A tryptophan lay amid the loops of the binding site, in a patch otherwise rich in arginines, acidic residues and small polar side chains. The target was a fascin domain-containing protein from an unclassified Monosporascus, possibly just one domain of it, and the binder was a 70-residue minibinder. All structures and binding outcomes described here were computed, and none was measured.

Target sequence: MSGKSSDLAPRFSTSSTAAASSTETVPWPGNTFVIRERATGRAITLVDGKLRLKDWDYAGDRGTHWVCELKEGWLGFRNPVSGTYIGHDDRGKFRATASHHRQWEYFCATRHPEGGYLLLKRHGDALWKMAVDNGGATFYETADQGTIWEFLKL

Starting binder sequence: GAHLVFPNTDNDPELMRDYLQDFERGIAEGDYDLEEVEQILAFLKSKKQTPRSKKTIKNLEALRKQLKAQ

Predicted starting complex, target first:
């Protein structure tokens, strides 16, 4: 008579790169996120003071870190290195130069039917969608189709 | 007050424009405390000044005086 033990080693920690969708979450205040374009995985990144959409290949790149905060019922996204919030300007473009979470930096997020989120910017009495050009250099607000974003909690 | 770290804007006038616009918004909304005003003044005074940035500096110096009087 012989006993056999099955060598079952649970794997638990390293699947984050292979299962990026399993680390996606709702953009809750009080957490820090990497915000990625769902279609490509490129991240919203603060580079030399400017917003760029860049390949995300280094989790320690603090330019990709966005602290989610709540003010007056609206989300805000602040980079912890610069201390500045993503916001729109008077030309319908996005930048991250504001030191306070005010109306130009008020967002909400809504679930997209195909997965991910639309980032909605308060635009007067309306909500417009954050979008980005194919080159990842121009972030703008639009009433049309917005970019689908993912929030990866750090 | 927020602790702000400013990028190098020397060769990027559009970035400086974005900062100046947001600084003027913050002045108008009453957002800044004295520590923030001093950080922004130090930043702007360390850069090549234009008529627009000189106006923002003047507005910040007036705000600083107002805040010190409180």

In the starting model, the binder's N-terminal loop ran past target Asp48, Gly49, Lys50, Ser82 and Gly83. Its first helix crossed target Arg95, Thr97 and Trp104, and the following loop and second helix met target His100. Mutations were all in the binder, and each candidate was compared with the incumbent, the best design up to that point.

The first candidate carried V5I. Binder Val5, in the N-terminal loop, made a backbone-to-backbone hydrogen bond with target Ser82. The mutation was predicted to be harmless, with no real gain, and the starting design remained the incumbent. Ile5 only grazed target Val81 and Ser82, so its extra methyl group apparently found little to pack against.

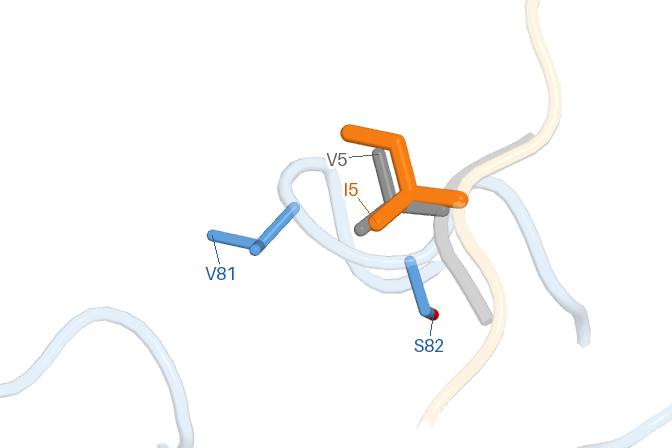
V5I beside target Val81 and Ser82, with the old side chain in gray, the new one in orange and target residues in blue. Dashes in these pictures mark polar contacts in a single prediction; a bond that most other predictions lack is treated as absent in the text.

D18E lengthened an acidic side chain in the first helix. Binder Asp18 formed a salt bridge with target Arg95, packed against Arg95 and Thr97, and sat near the like charge of Asp89. The candidate ranked far lower and was discarded. It could not be placed on the target with confidence. Since the charge was unchanged, length was the likely problem: a carboxylate between an arginine and another acid may have little room to move.

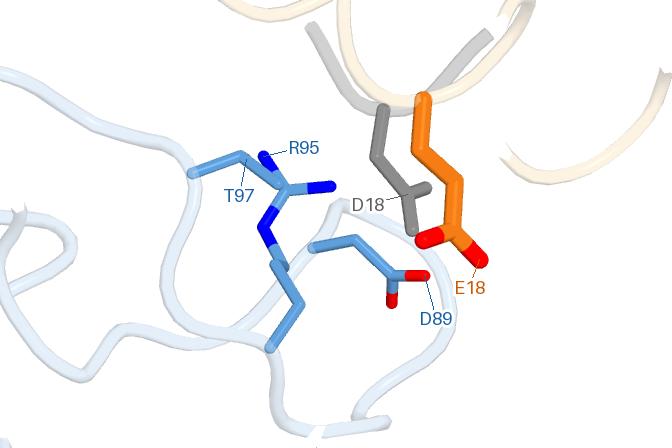
D18E with target Asp89, Arg95 and Thr97.

Further along that helix, R25K exchanged one basic residue for another. Binder Arg25 lay against target Trp104 and formed a salt bridge with Glu105, close to the positive charge of Arg95. Predicted binding was far weaker, and the arginine stayed. No reliable binding mode emerged. A flat guanidinium group can rest on an indole ring while donating hydrogen bonds to a carboxylate, a double role that lysine probably filled poorly.

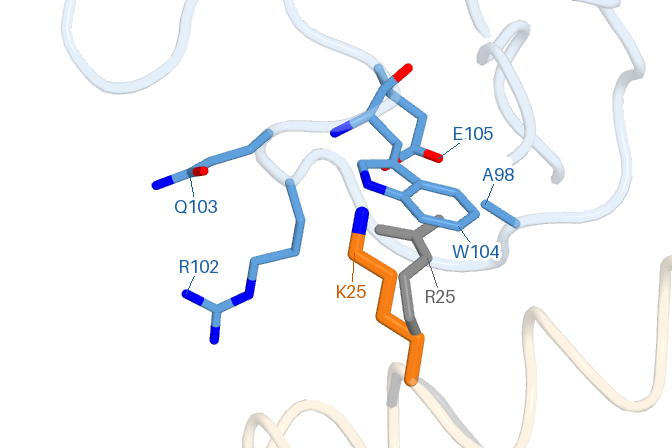
R25K, laid onto the earlier design's pose, with target Ala98, Arg102, Gln103, Trp104 and Glu105.

P7A altered the N-terminal loop where binder Pro7 packed against target Asp48 and Gly49. This was predicted to be helpful, and the candidate became the incumbent. Ala7 touched the same two residues only lightly, while binder Leu15 lost its packing on target Lys50 and binder Gln21 lost its hydrogen bond to target Arg95. The contacts therefore did not explain the gain. Removing the proline ring may have let the loop settle more comfortably.

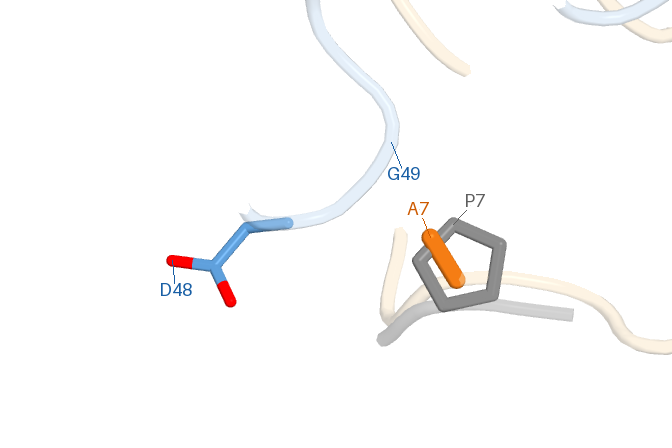
P7A with target Asp48 and Gly49.

N8D was then made in the P7A background, at a loop position where binder Asn8 had no persistent contact with the target. The candidate ranked higher and took over as the incumbent, carrying both mutations forward. Asp8 had no persistent contact either. Elsewhere, binder Ala7 now packed on target Asp48, and both the backbone of binder Asp22 and binder Tyr32 gained hydrogen bonds to target Arg102. The benefit was presumably indirect, through loop shape or overall charge.

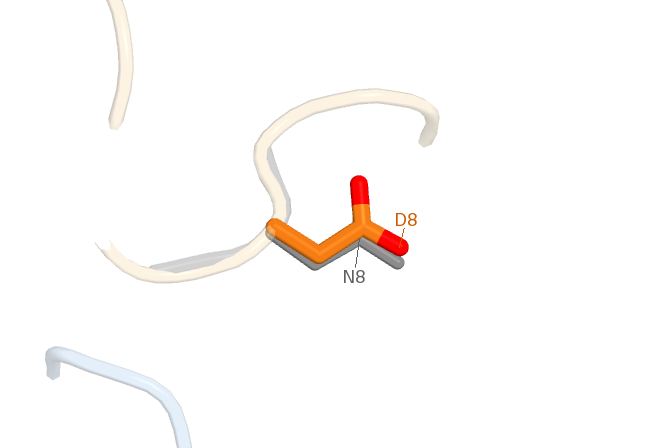
N8D, with no target residue close enough to be drawn.

Near the N-terminus, H3S replaced a histidine that only brushed target Ser82 and Gly83. Predicted binding was weaker, and the mutation was dropped. Ser3 brushed the same pair, and the hydrogen bond from binder Tyr32 to target Arg102 disappeared. The local contacts offered no clear reason for the decline.

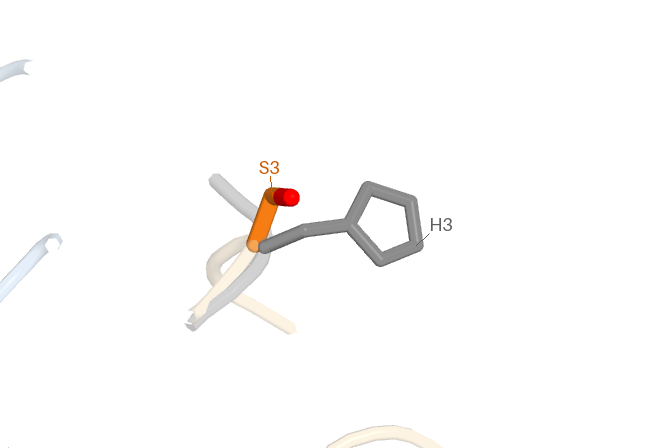
H3S, with no target residue near enough to be shown.

E14W put a large aromatic residue early in the first helix, where binder Glu14 formed a salt bridge with target Arg91 in the incumbent. It was predicted to be very harmful and was not retained. Trp14 found no lasting contact, and the binder shifted on the target. Binder Leu4 came away from target Gly83 and Ser99, and binder Val5 lost its backbone bond to target Ser82. The missing ion pair, the added bulk or both could have been responsible.

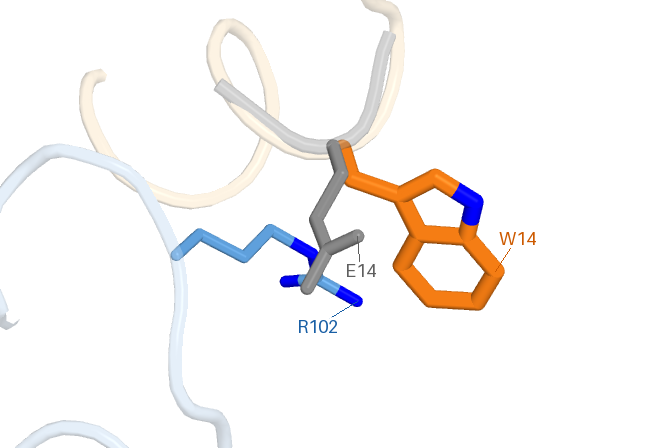
E14W, with the old binder laid onto the new pose and target Arg102 drawn.

E29R reversed the charge of binder Glu29, which packed against target Arg102 from the far end of the first helix. The candidate ranked far below the incumbent, which stood. Its position on the target was left uncertain. Repulsion was a plausible cause, because the new arginine would have faced Arg102 with binder Arg25 already nearby.

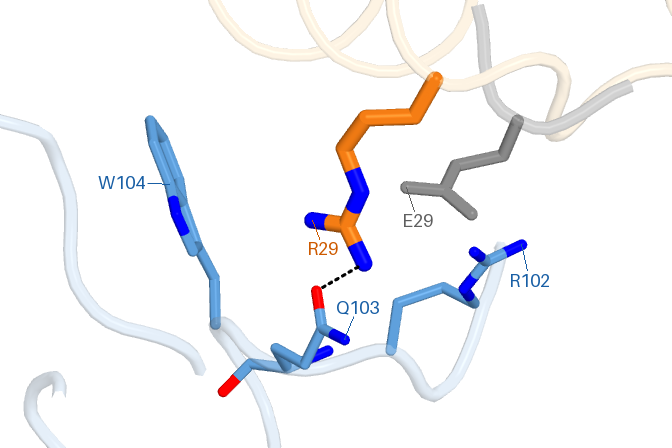
E29R with target Arg102, Gln103 and Trp104.

A7N revisited the loop position at which binder Ala7 packed on target Asp48. This candidate ranked lower, so alanine was kept. Asn7 packed on both Asp48 and Gly49, and binder Arg25 gained packing on target Arg102. Proline and asparagine had each made more contact here than alanine and each fared worse, suggesting that this spot suited a small side chain.

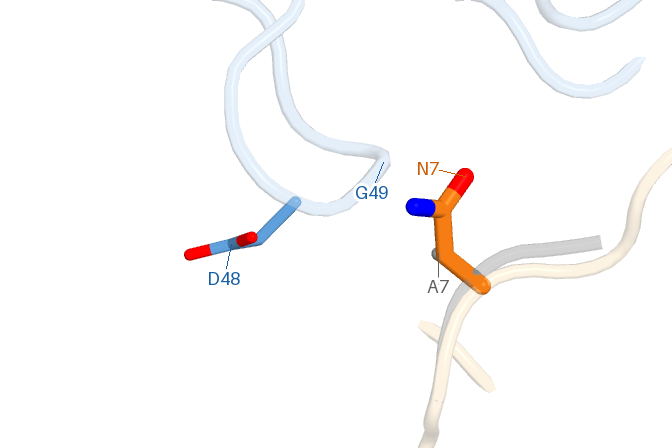
A7N with target Asp48 and Gly49.

In the second helix, E36L replaced a glutamate that packed against target His100 and hydrogen-bonded to it. Predicted binding was essentially unchanged, and the incumbent was retained. Leu36 barely reached target Ser99 and His100. Binder Arg25 gained packing on target Arg102, while binder Asp22 and Tyr32 lost their hydrogen bonds to that residue. Neither those bonds nor the one from Glu36 seemed essential, which argued against crediting them alone for other outcomes.

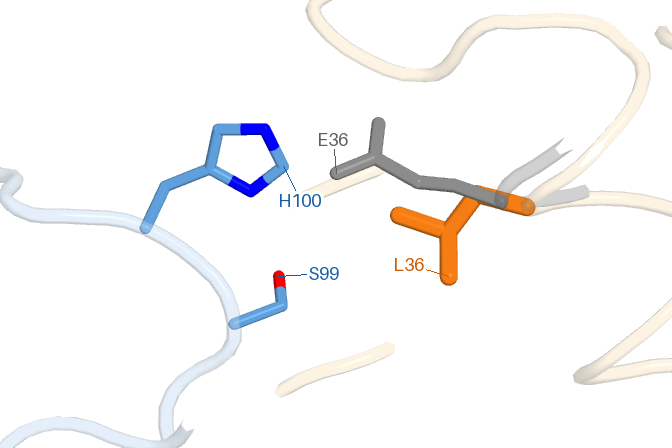
E36L with target Ser99 and His100.

E14R placed a positive charge where binder Glu14 paired with target Arg91. The candidate ranked much lower and was set aside. Arg14 made only glancing contact with target Asp89. Binder Asp31 gained packing on target Arg102 but lost its backbone hydrogen bond to His100, and binder Tyr32 lost its bond to Arg102. As with tryptophan, the salt bridge was gone, and repulsion from Arg91 may have added to the cost.

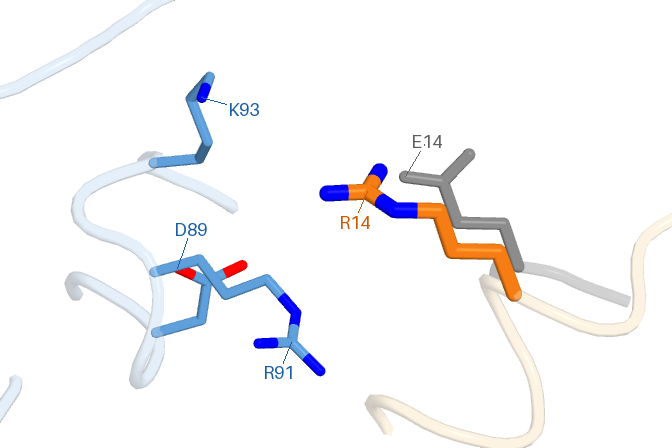
E14R with target Asp89, Arg91 and Lys93.

D31L changed the loop between the first two helices. Binder Asp31 formed a salt bridge with target Arg102, packed on His100 and hydrogen-bonded to that histidine through its backbone. The mutation was predicted to be strongly harmful and was rejected. Leu31 packed on both residues without either polar interaction, and binder Glu29 took up a salt bridge with Arg102. Far away, binder Leu4 and Val5 lost their hold on target Gly83, Ser99 and Ser82. Hydrophobic contact apparently could not replace the aspartate's charge and geometry.

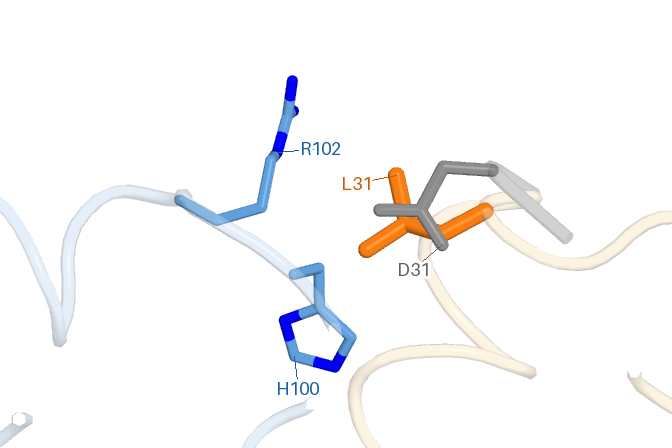
D31L with target His100 and Arg102.

D12Y affected the loop just before the first helix, where binder Asp12 packed against target Lys50 and formed a salt bridge with it. Predicted binding was much weaker, and the incumbent held. Tyr12 kept the packing but could not form the ion pair. Binder Glu29 again gained a salt bridge with target Arg102, and the same Leu4 and Val5 contacts were lost. Lys50 seemed to need an opposite charge more than a surface to lie against.

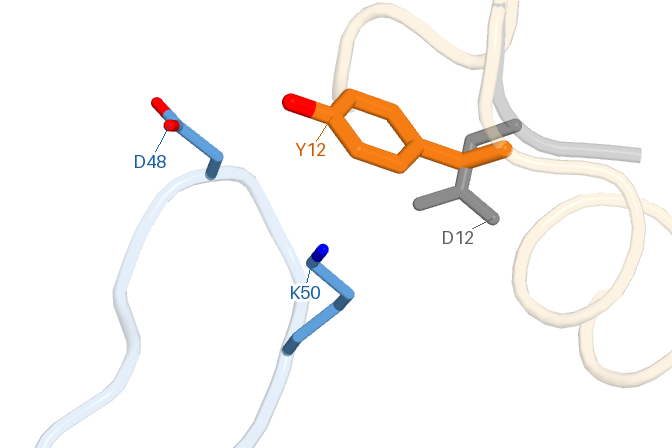
D12Y with target Asp48 and Lys50.

R25K was also tried in the background of P7A and N8D. Here binder Arg25 still packed on target Trp104 and paired with Glu105, near both Arg95 and Arg102. The candidate ranked far lower and was not adopted. Lys25 kept contact with Trp104 but lacked the salt bridge, and the binder moved. Binder Asp12 lost its packing on target Lys50, and the backbone bonds of binder Asp22 to target Arg102 and binder Asp31 to target His100 were broken. The same result in two backgrounds pointed to a need for the guanidinium group itself.

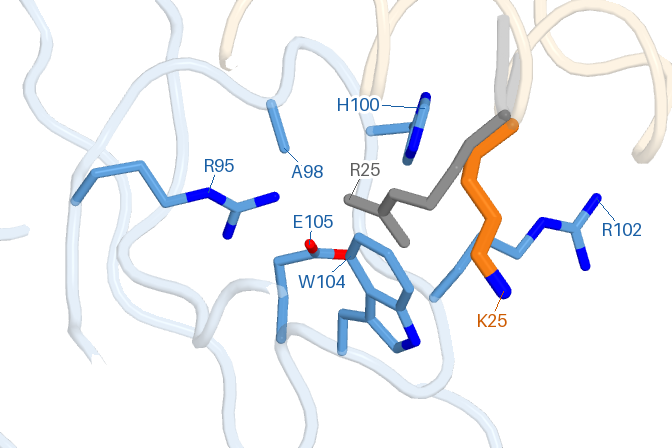
R25K with target Arg95, Ala98, His100, Arg102, Trp104 and Glu105.

E14Q substituted an amide of nearly the same size for the binder carboxylate that paired with target Arg91. It was predicted to be very harmful, and Glu14 was kept. Gln14 had no stable target contact. Around target Arg102, binder Asp31 gained packing, Arg25 drew away, and Asp22 and Tyr32 lost their hydrogen bonds. Bulk could hardly explain this result, leaving the loss of negative charge as the simplest explanation common to tryptophan, arginine and glutamine.

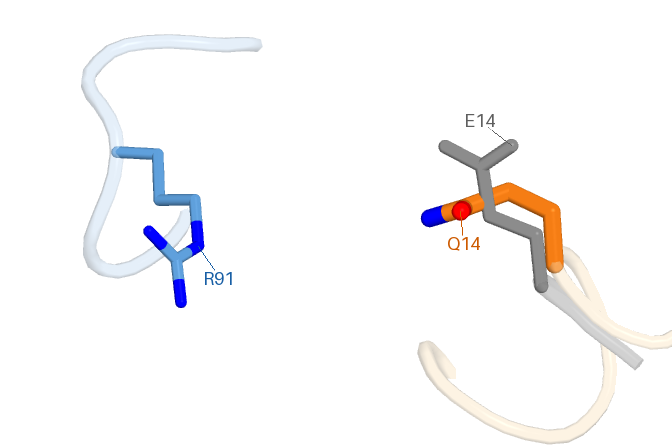
E14Q with target Arg91.

L4A shortened binder Leu4, which packed against target Gly83 and Ser99 from the N-terminal loop. Predicted binding was far weaker, so the leucine remained. The model gave no trustworthy placement for this candidate. Glycine and serine leave room for a partner's side chain, and leucine probably filled that space and steadied the neighboring backbone bond to target Ser82, whereas alanine would have been too short.

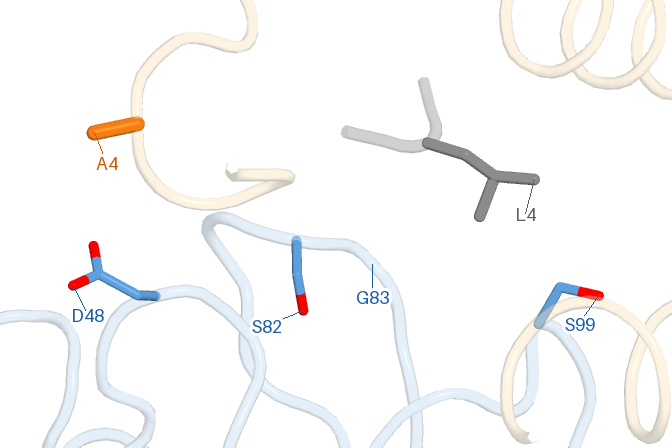
L4A, laid onto the earlier design's pose, with target Asp48, Ser82, Gly83 and Ser99.

D12N neutralized binder Asp12, the salt-bridge and packing partner of target Lys50, while preserving its size. The candidate ranked lower and did not displace the incumbent. Asn12 barely contacted Lys50, and the contacts around target Arg102 changed just as they had with E14Q. Both replacements at this position removed the charge and both were unfavorable. The larger penalty for tyrosine suggested an additional cost of bulk.

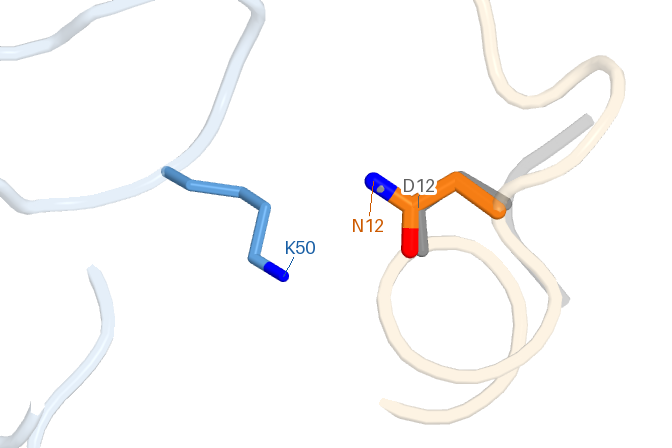
D12N with target Lys50.

The best design overall was the one carrying P7A and N8D. It ranked far higher than the starting design, and its interface was predicted with confidence.

Final binder sequence: GAHLVFADTDNDPELMRDYLQDFERGIAEGDYDLEEVEQILAFLKSKKQTPRSKKTIKNLEALRKQLKAQ

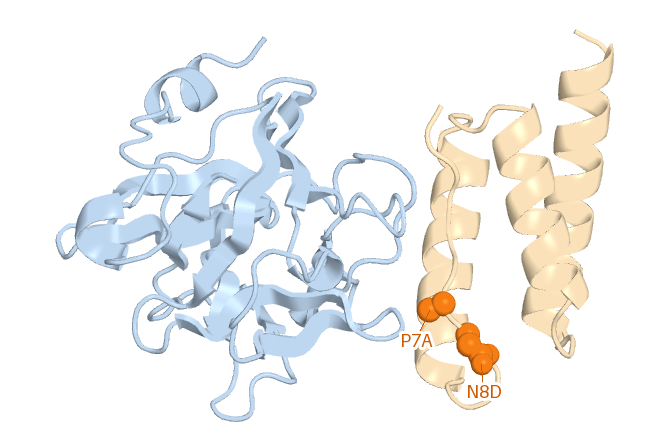
The final complex, with the target in pale blue, the binder in pale orange and the side chains that differ from the start as orange spheres.

Taken together, the predictions favored a binder that met the target's basic residues with well-placed acids: Asp12 against target Lys50, Glu14 against Arg91, Asp18 against Arg95, and Glu29 and Asp31 around Arg102. Binder Tyr19, Gln21 and Asp22 completed the central contact with target Asp90, Arg95, Thr97, Ala98 and Trp104, although they were never varied. Arginine was preferred at binder position 25, lying on target Trp104 and pairing with Glu105, and leucine at position 4, over target Gly83 and Ser99. The N-terminal loop did best with a small alanine at position 7, aspartate at position 8 and His3 retained, while positions 5 and 36 each tolerated the one replacement tried. The models disfavored neutralizing or reversing the acids at positions 12, 14, 29 and 31, trading those salt bridges for hydrophobic packing, and trimming Leu4. Even the charge-preserving D18E and R25K were strongly disfavored, suggesting that this site selected for side-chain length and shape as well as charge.